# Fitting a minibinder to a Rieske protein

The binder covers a surface of short strands and loops, where an exposed tryptophan and tyrosine lie among aliphatic and polar side chains. This surface belongs to the target, a Rieske (2Fe-2S) protein from Gammaproteobacteria.

Target sequence: MERELCALADIPDGGTRGIRLQPGARYADLVLARRGAQVYAYRNSCPHTGAPMERESGDDDFLDYQGLHIQCGIHAAIFRFEDGFCLWGPCARRRLEAVAVRIDDGRVIALDVRPWLRD

Starting binder, 69 residues with three helices: MKEKFESYYESMQIVHSLYLELFEESGKSEDDQDKFWKVAEKSNEEVFIRKMNLEEIEEYVAEEFKKAN

Computed backbone of the complex, before any changes:
């Protein structure tokens, strides 16, 4: 079940964006990371605890301090944009669960959202 | 910069990002990561207790990283 997530332009270059598959959800279901024309999508679930990665502030920004990686706001695990590999933290050698996406006419499209929809 | 240090979690993000940078520059293997992550965790406790500003954090982290080698 394909689903358009957002426009590519909705994600700051070098930045991140949370995507809610149901309107009004408290936590994002997916985290998107953008590097140029490439977008990498991951389930919003830290491998350490399974918790959503939002910061204490609740803001929708998942960047680390250096602006280079995805960082979990709970225990500061740090993940590479390109493959979700845990570079740092209590989840060493694990990775974020990847979600297959493609870019089509400046739109970010998930190839199958059914596994990420929660009952 | 004061707003970045209003909570333990704000300094935590800075400290761990700085430790990762040093760790990557050092060329240490992934097998050493758990040790240095724990050092970073302890560093943030001190950073928070002492209410360090960014410059102090950067200097402190660099020194503690060296000590843990």
């Amino acid at each position: 079940m394909e689903r358009e997530l957002c426009a590519l332009a909705d994600i700051p270059d070098g930045g991140t964006r949370g995507i809610r598959l149901q309107p009004g959800a408290r936590y994002a279901d997916l985290v998107l990371a953008r590097r140029g024309a490439q977008v990498y999508a991951y389930r919003n679930s830290c491998p350490h605890t399974g918790a959503p990665m939002e910061r204490e502030s609740g803001d929708d920004d998942f960047l680390d301090y250096q602006g280079l990686h995805i960082q979990c706001g709970i225990h500061a695990a740090i993940f590479r944009f390109e493959d979700g590999f845990c570079l740092w933290g209590p989840c060493a050698r694990r990775r974020l669960e990847a979600v297959a996406v493609r870019i089509d006419d400046g739109r970010v499209i998930a190839l199958d959202v059914r596994p990420w929809l929660r009952d | 910069m004061k707003e970045k240090f209003e909570s333990y979690y704000e300094s935590m993000q800075i400290v761990h990002s700085l430790y990762l940078e040093l760790f990557e520059e050092s060329g240490k293997s992934e097998d050493d990561q758990d040790k240095f992550w724990k050092v970073a965790e302890k560093s943030n406790e001190e950073v928070f207790i002492r209410k360090m500003n960014l410059e102090e954090i950067e200097e402190y982290v660099a020194e503690e990283f060296k000590k843990a080698n």

All structures and binding outcomes here are computed, and none has been checked by experiment. Each mutant is made from the parent, the best design so far, and its substitutions carry forward only if it becomes the new parent.

## The binder's helices and the target's strands

Binder Met12, in helix 1, touches target Ile74, His75 and Ala76, while binder Phe23 and Phe36 meet target Trp88. Is there reason to worry about p.Met12Tyr, p.Phe23Tyr and p.Phe36Trp?

Prediction: Yes, binding is predicted to worsen greatly. Tyr12 loses target Ile74, although both other rings still reach Trp88. The larger aromatics may fit poorly.

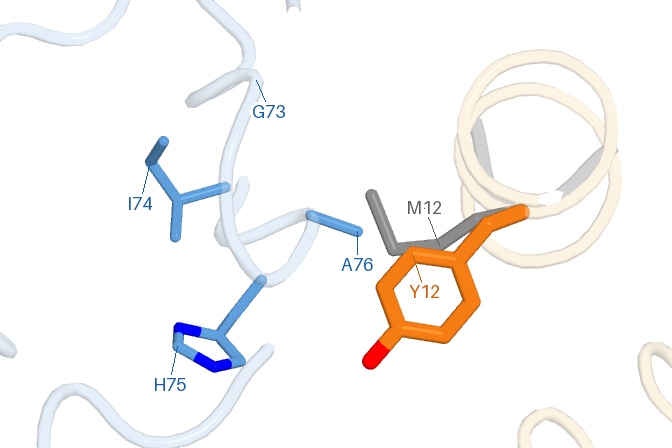
Binder p.Met12Tyr, old side chain gray and new orange, beside target Ile74, His75 and Ala76 in blue. These views use one predicted model apiece and draw its polar contacts as dashes; some don't hold up in repeat predictions, and the text doesn't count them.

Binder Glu30, in helix 2, rests against target Phe85. Is a mutant combining p.Glu30Ile with p.Met12Phe and p.Phe36Gln predicted to bind more strongly?

Prediction: No, modelled binding is weaker. All three positions keep their partners and Phe12 adds target Gly73, but hydrogen bonds rearrange elsewhere. A ring at 12 may shift the helix.

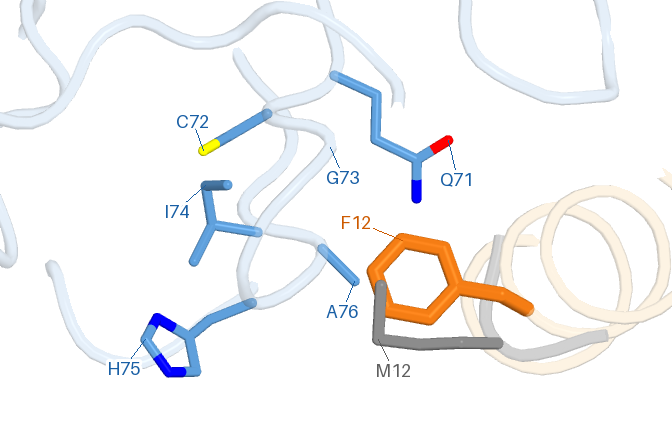
Binder p.Met12Phe beside target Gly73 through Ala76.

Binder Gln13 touches target Arg55 and Gln71, Leu20 covers target Ile78, Leu87 and Trp88, and Gln33 hydrogen-bonds to target Leu87's backbone. Would p.Gln13Pro, p.Leu20Pro and p.Gln33Val be a gain or a loss?

Prediction: A large predicted loss. No reliable binding arrangement emerges, plausibly because prolines interrupt the backbone hydrogen bonding of helix 1.

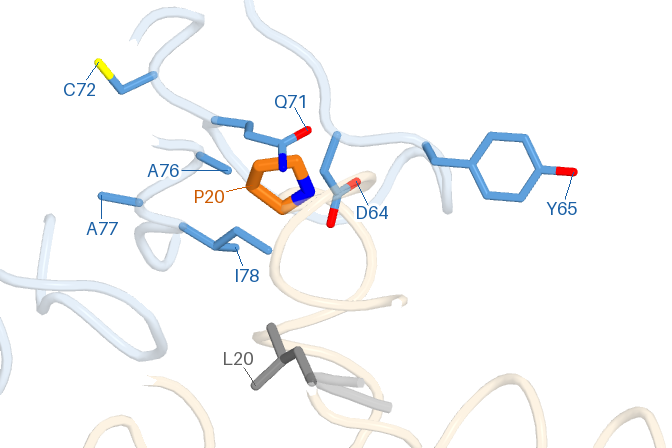
Binder p.Leu20Pro, laid onto the parent's pose, with target Ala76 and Ile78.

Binder His16 touches target Ala76 and hydrogen-bonds to Trp88; binder Leu18 grazes target Tyr65 and Gln66. Could p.His16Phe, p.Leu18Phe and p.Leu20Ile weaken the interaction?

Prediction: Yes, severe weakening is expected. The binder cannot be placed confidently. Phenylalanine cannot make histidine's hydrogen bond, which may contribute.

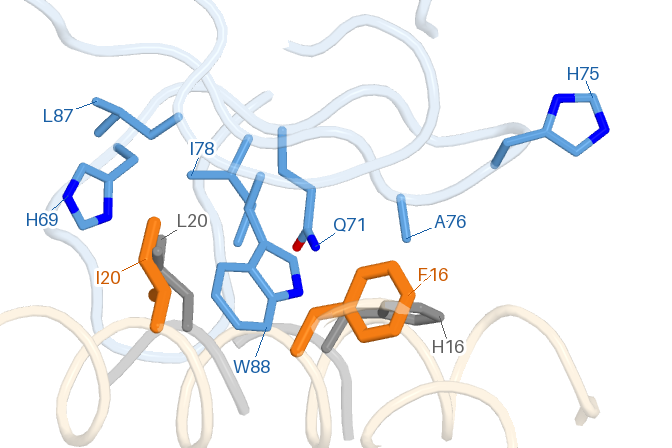
Binder p.His16Phe and p.Leu20Ile with target Ala76, Ile78 and Trp88.

Binder Ile14, next to Gln13, leans on target Tyr65. Would a mutant with p.Gln13Lys, p.Ile14Trp and p.Phe36Val bind less well than the parent?

Prediction: Yes, less well in the model. Lys13 hydrogen-bonds to target Leu63's backbone but leaves Arg55, perhaps through charge repulsion. Binder Ser7 also loses its bond to target Glu56.

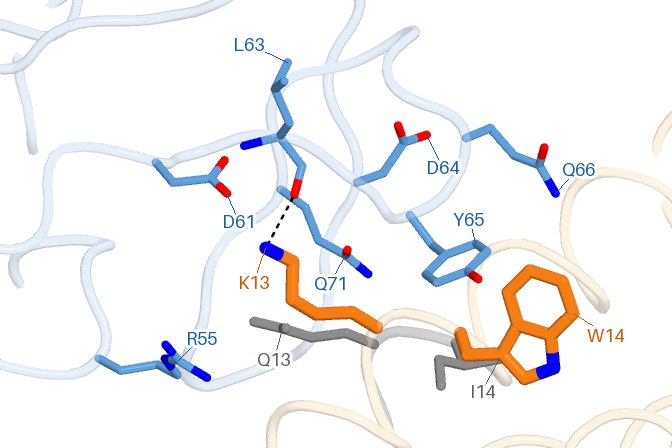
Binder p.Gln13Lys and p.Ile14Trp near target Arg55, Leu63 and Tyr65.

## Around target Trp88 and the neighbouring loops

Binder Phe23 and Phe36 contact target Trp88, and Leu54 in helix 3 contacts target Tyr65. Do p.Phe23Gln, p.Phe36Met and p.Leu54Met sacrifice binding strength?

Prediction: No, predicted strength is about the same, and the parent stays. Each replacement keeps its partner, suggesting that 23 and 36 need not be aromatic.

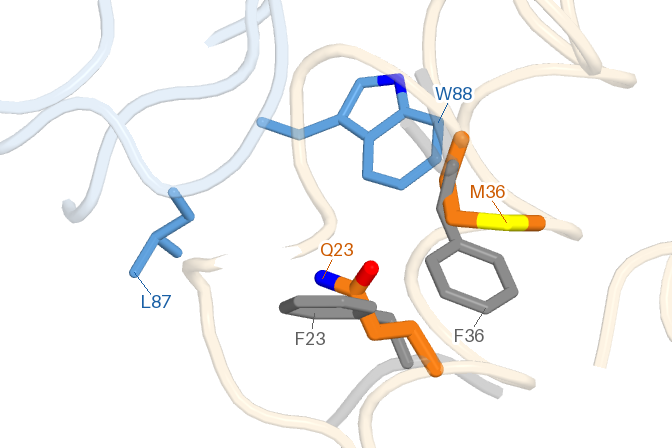
Binder p.Phe23Gln and p.Phe36Met beside target Leu87 and Trp88.

Binder Leu20 sits against target Ile78, Leu87 and Trp88, while Glu21 hydrogen-bonds to target Gln66. Should p.Leu20Phe with p.Glu21Lys cause concern?

Prediction: No, binding is expected to improve, and this mutant becomes the parent. Phe20 keeps leucine's partners and adds target His69, whereas Lys21 only brushes Gln66. The ring probably fills this hydrophobic patch better, though neither substitution is tested alone.

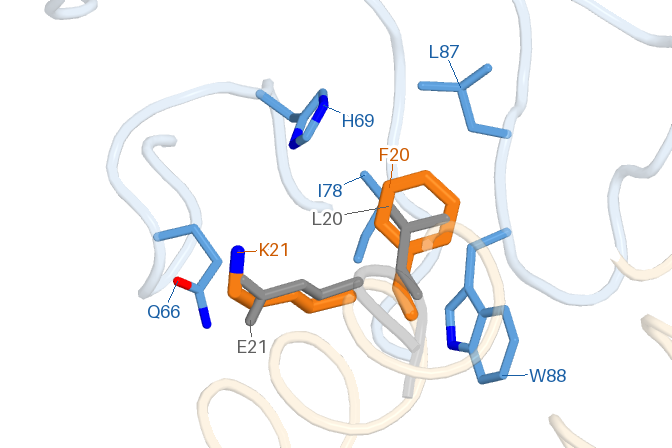
Binder p.Leu20Phe and p.Glu21Lys with target Gln66, His69, Ile78 and Trp88.

Binder Tyr9 contacts target Glu56, Leu18 now meets target Tyr65, and Ala40 grazes target Trp88. Are p.Tyr9Leu, p.Leu18Tyr and p.Ala40Glu predicted to strengthen binding?

Prediction: No, modelled binding is far weaker. Without a dependable complex, contacts cannot explain why.

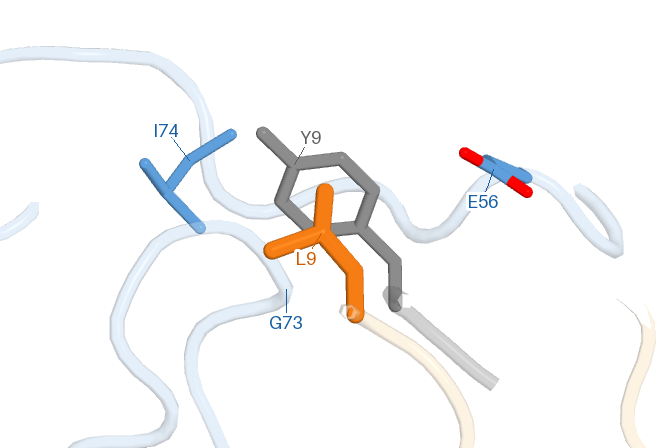
Binder p.Tyr9Leu with target Glu56, Gly73 and Ile74.

Binder Gln13 hydrogen-bonds to target Arg55, loop residue Lys28 has no steady partner, and Trp37 covers target Trp88, Gly89 and Pro90. Would p.Gln13Leu, p.Lys28Ile and p.Trp37Gln bring a gain or a loss?

Prediction: A predicted gain, so all three enter the parent. Leu13 gives up that hydrogen bond but adds target Gly73 and Ala76; Gln37 retains target Trp88 and Gly89. Better nonpolar packing at 13 may contribute.

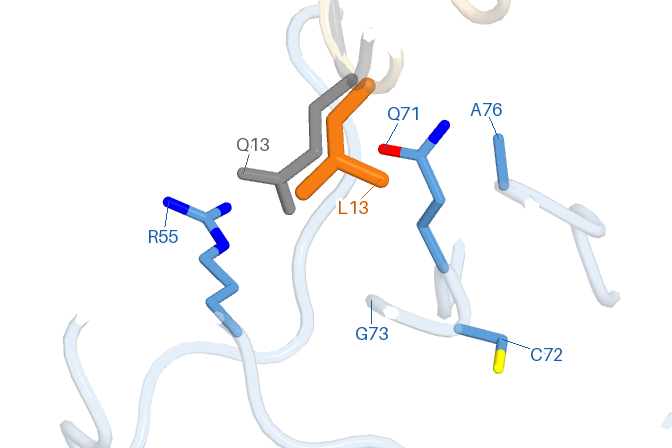
Binder p.Gln13Leu among target Arg55, Gln71, Gly73 and Ala76.

## Around target Tyr65 and Gln71

Binder Ser17 hydrogen-bonds to target Asp64 and the backbone of Tyr65 and Gln66. Binder Ile14 touches target Tyr65, and Gln33 bonds to target Leu87. Could p.Ile14Val, p.Ser17Trp and p.Gln33Tyr weaken binding?

Prediction: Yes, computed binding weakens sharply. Trp17 keeps the Asp64 bond but loses both backbone bonds, and Tyr33 bonds to target Gly89 instead. Tryptophan is probably too bulky to sit close against the loop.

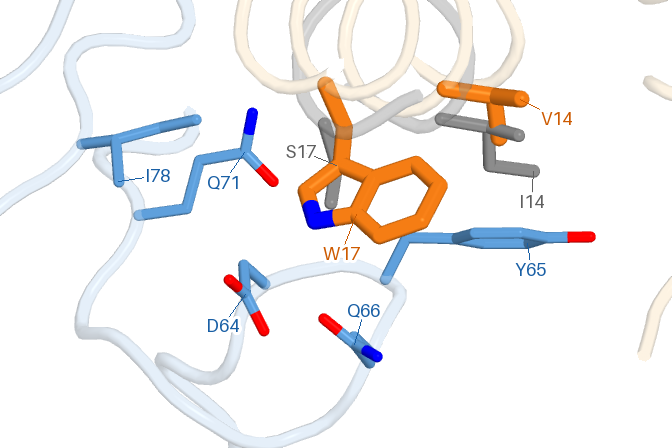
Binder p.Ser17Trp and p.Ile14Val beside target Asp64, Tyr65 and Gln66.

Binder Ser7 and Glu58 hydrogen-bond to target Glu56 and Tyr65 respectively, and Leu13 nestles by target Gln71. Would p.Ser7Gly, p.Leu13Phe and p.Glu58Met make the design bind less well?

Prediction: Yes, much less well in the model. Both hydrogen bonds vanish, and Phe13 trades target Ala76 for Cys72. Lost polar anchors and extra bulk could both matter.

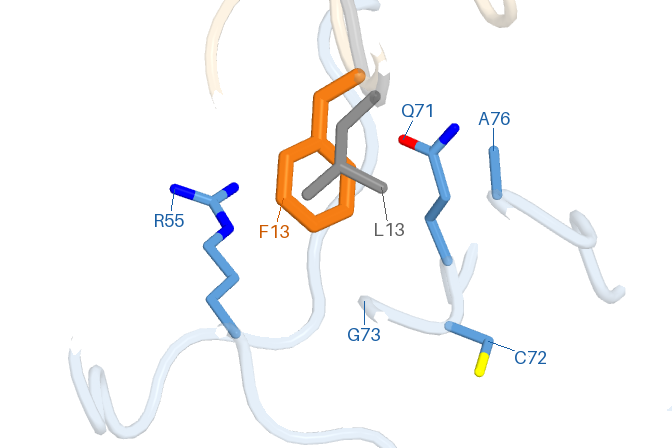
Binder p.Leu13Phe among target Arg55, Gln71, Cys72 and Ala76.

Binder Leu13 reaches target Gly73 and Ala76, Gln33 touches target Trp88, and Glu30 now lacks a steady partner. Do p.Leu13Ile, p.Glu30Arg and p.Gln33Asn sacrifice strength?

Prediction: Yes, predicted strength falls. Ile13 loses target Gly73 and Ala76, Asn33 loses target Trp88, and Arg30 approaches target Arg93. Poorer packing and like-charge repulsion are plausible causes.

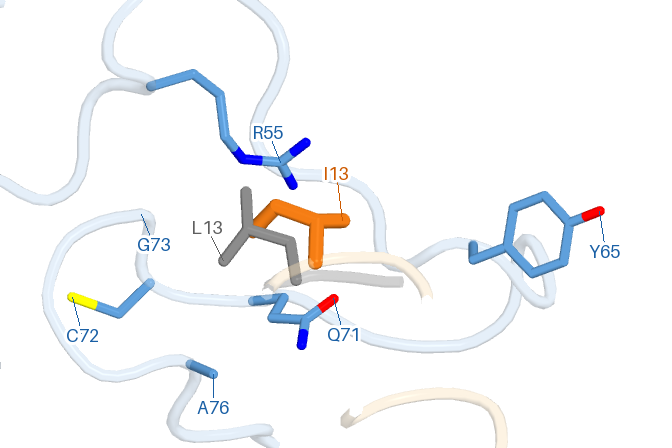
Binder p.Leu13Ile near target Gln71, Gly73 and Ala76.

## The span between target Tyr65 and Trp88

Binder Lys21 touches target Gln66, Phe23 meets target Trp88, and Glu58 bonds to target Tyr65. Are p.Lys21Ser, p.Phe23Trp and p.Glu58Asp grounds for worry?

Prediction: Yes, binding is predicted to worsen. Ser21 and Trp23 keep their partners, but Asp58 seems too short to maintain the hydrogen bond.

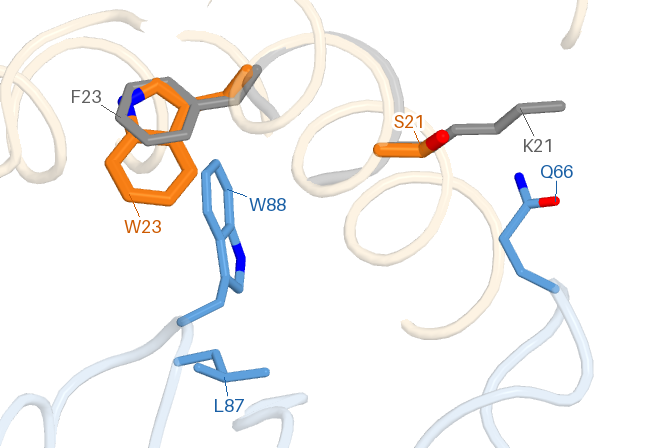
Binder p.Phe23Trp and p.Lys21Ser with target Gln66, Leu87 and Trp88.

Binder Phe20 spans target His69, Ile78, Leu87 and Trp88. Is p.Phe20Val, together with p.Glu30Gln and p.Glu58Met, predicted to tighten binding?

Prediction: No, modelled binding is much weaker. Val20 loses target His69 and Leu87, Gln30 only skims Leu87, and Met58 loses the bond to target Tyr65. Valine likely underfills the patch.

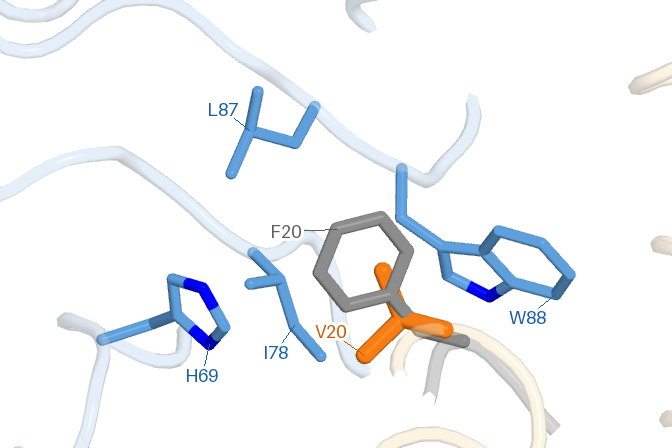
Binder p.Phe20Val facing target His69, Ile78, Leu87 and Trp88.

Binder Glu10 has no steady partner, while Gln37 lies against target Trp88 and Gly89. Would p.Glu10Arg and p.Gln37Ile be a gain or a loss?

Prediction: A large computed loss. The binder finds no convincing placement, leaving the cause unresolved.

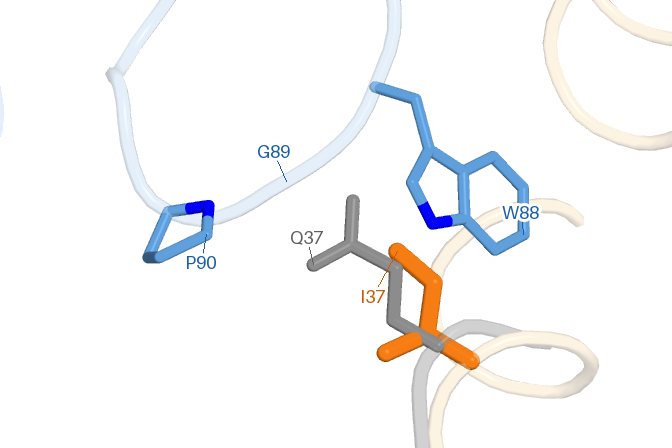
Binder p.Gln37Ile, laid onto the parent's pose, with target Trp88, Gly89 and Pro90.

Binder His16 and Glu58 hydrogen-bond to target Trp88 and Tyr65 respectively. Could p.His16Gly and p.Glu58Leu, along with p.Leu13Ile, weaken the interaction?

Prediction: Yes, a steep decline is expected. Both bonds disappear, and Ile13 loses target Arg55. Glycine may also loosen helix 1.

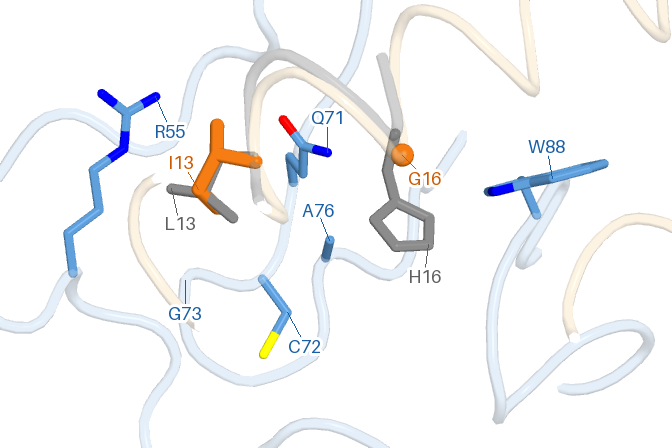
Binder p.Leu13Ile and p.His16Gly with target Arg55, Gln71, Ala76 and Trp88.

Binder Ile14 rests on target Tyr65, and Tyr19 on target Trp88. Would a mutant with p.Ile14Val and p.Tyr19Lys bind less well?

Prediction: Yes, far less well in the model. Both contacts persist and so do not explain the drop; the replacements may cover the target's rings less fully.

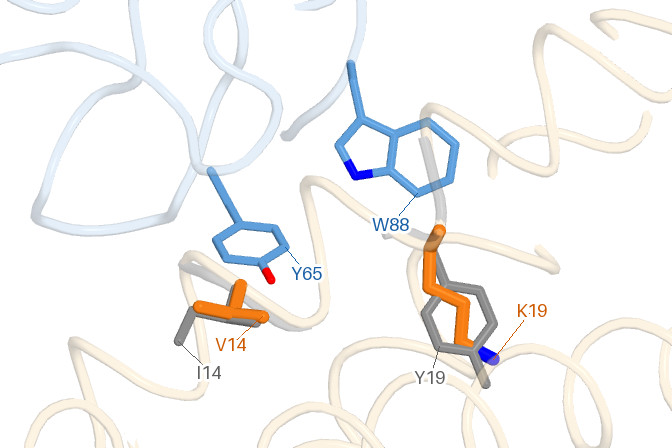
Binder p.Ile14Val and p.Tyr19Lys with target Tyr65 and Trp88.

Binder Leu18 and Tyr19 contact the same two target rings. Do p.Leu18Ile and p.Tyr19Gly sacrifice strength?

Prediction: Yes, predicted strength drops. Ile18 leaves target Tyr65, Gly19 hardly reaches target Trp88, and binder Met12 loses target His75 and Ala76. Reduced packing along helix 1 is the likely cost.

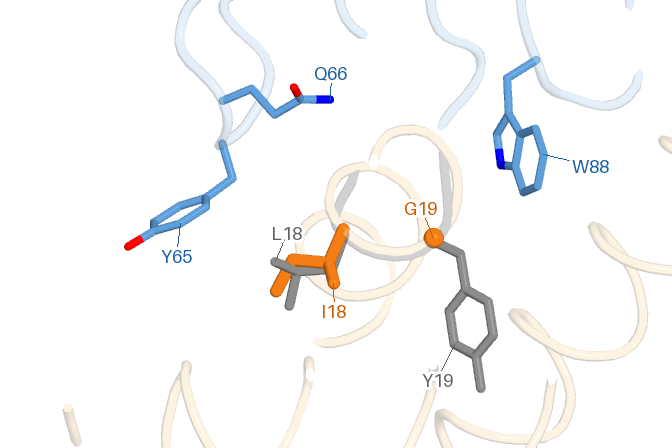
Binder p.Leu18Ile and p.Tyr19Gly with target Tyr65, Gln66 and Trp88.

Binder Lys2, in a loop, and Asp32, in helix 2, lack steady target contacts; Leu54 touches target Tyr65. Should we worry about p.Lys2Pro, p.Asp32Gln and p.Leu54Ile?

Prediction: No, binding is expected to improve, and all three are kept. Ile54 still meets Tyr65, the other two remain without partners, and binder Phe36 leaves target Trp88. The contacts do not explain this gain.

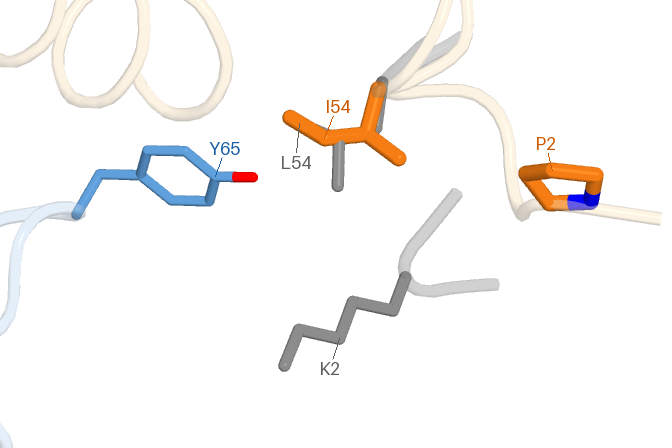
Binder p.Leu54Ile and p.Lys2Pro with target Tyr65.

## The whole interface

The best design, predicted to bind far better than the start, carries p.Lys2Pro, p.Gln13Leu, p.Leu20Phe, p.Glu21Lys, p.Lys28Ile, p.Asp32Gln, p.Trp37Gln and p.Leu54Ile.

Final sequence: MPEKFESYYESMLIVHSLYFKLFEESGISEDQQDKFQKVAEKSNEEVFIRKMNIEEIEEYVAEEFKKAN

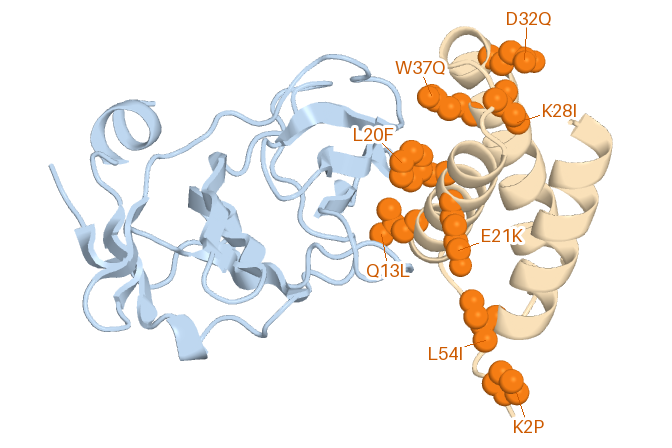
The final complex, target pale blue and binder pale orange, with substituted side chains as orange spheres.

Because substitutions come in groups, individual preferences are inferred. The predictions favor an interface carried by binder helix 1, with leucine at 13 near target Gln71 and phenylalanine at 20 over target Ile78 and Leu87. They favor surrounding target Trp88 with a hydrogen-bonding His16 and an aromatic Tyr19. Around target Tyr65, they favor hydrophobic Ile14, Leu18 and Ile54, a small polar Ser17, and a Glu58 long enough to hydrogen-bond.

Binder positions 23 and 36 appear to tolerate glutamine and methionine respectively. The predictions disfavor proline or glycine within helix 1, aromatic rings at 12, 13 or 17, beta-branched side chains at 13 or 20, and positive charge near target Arg93.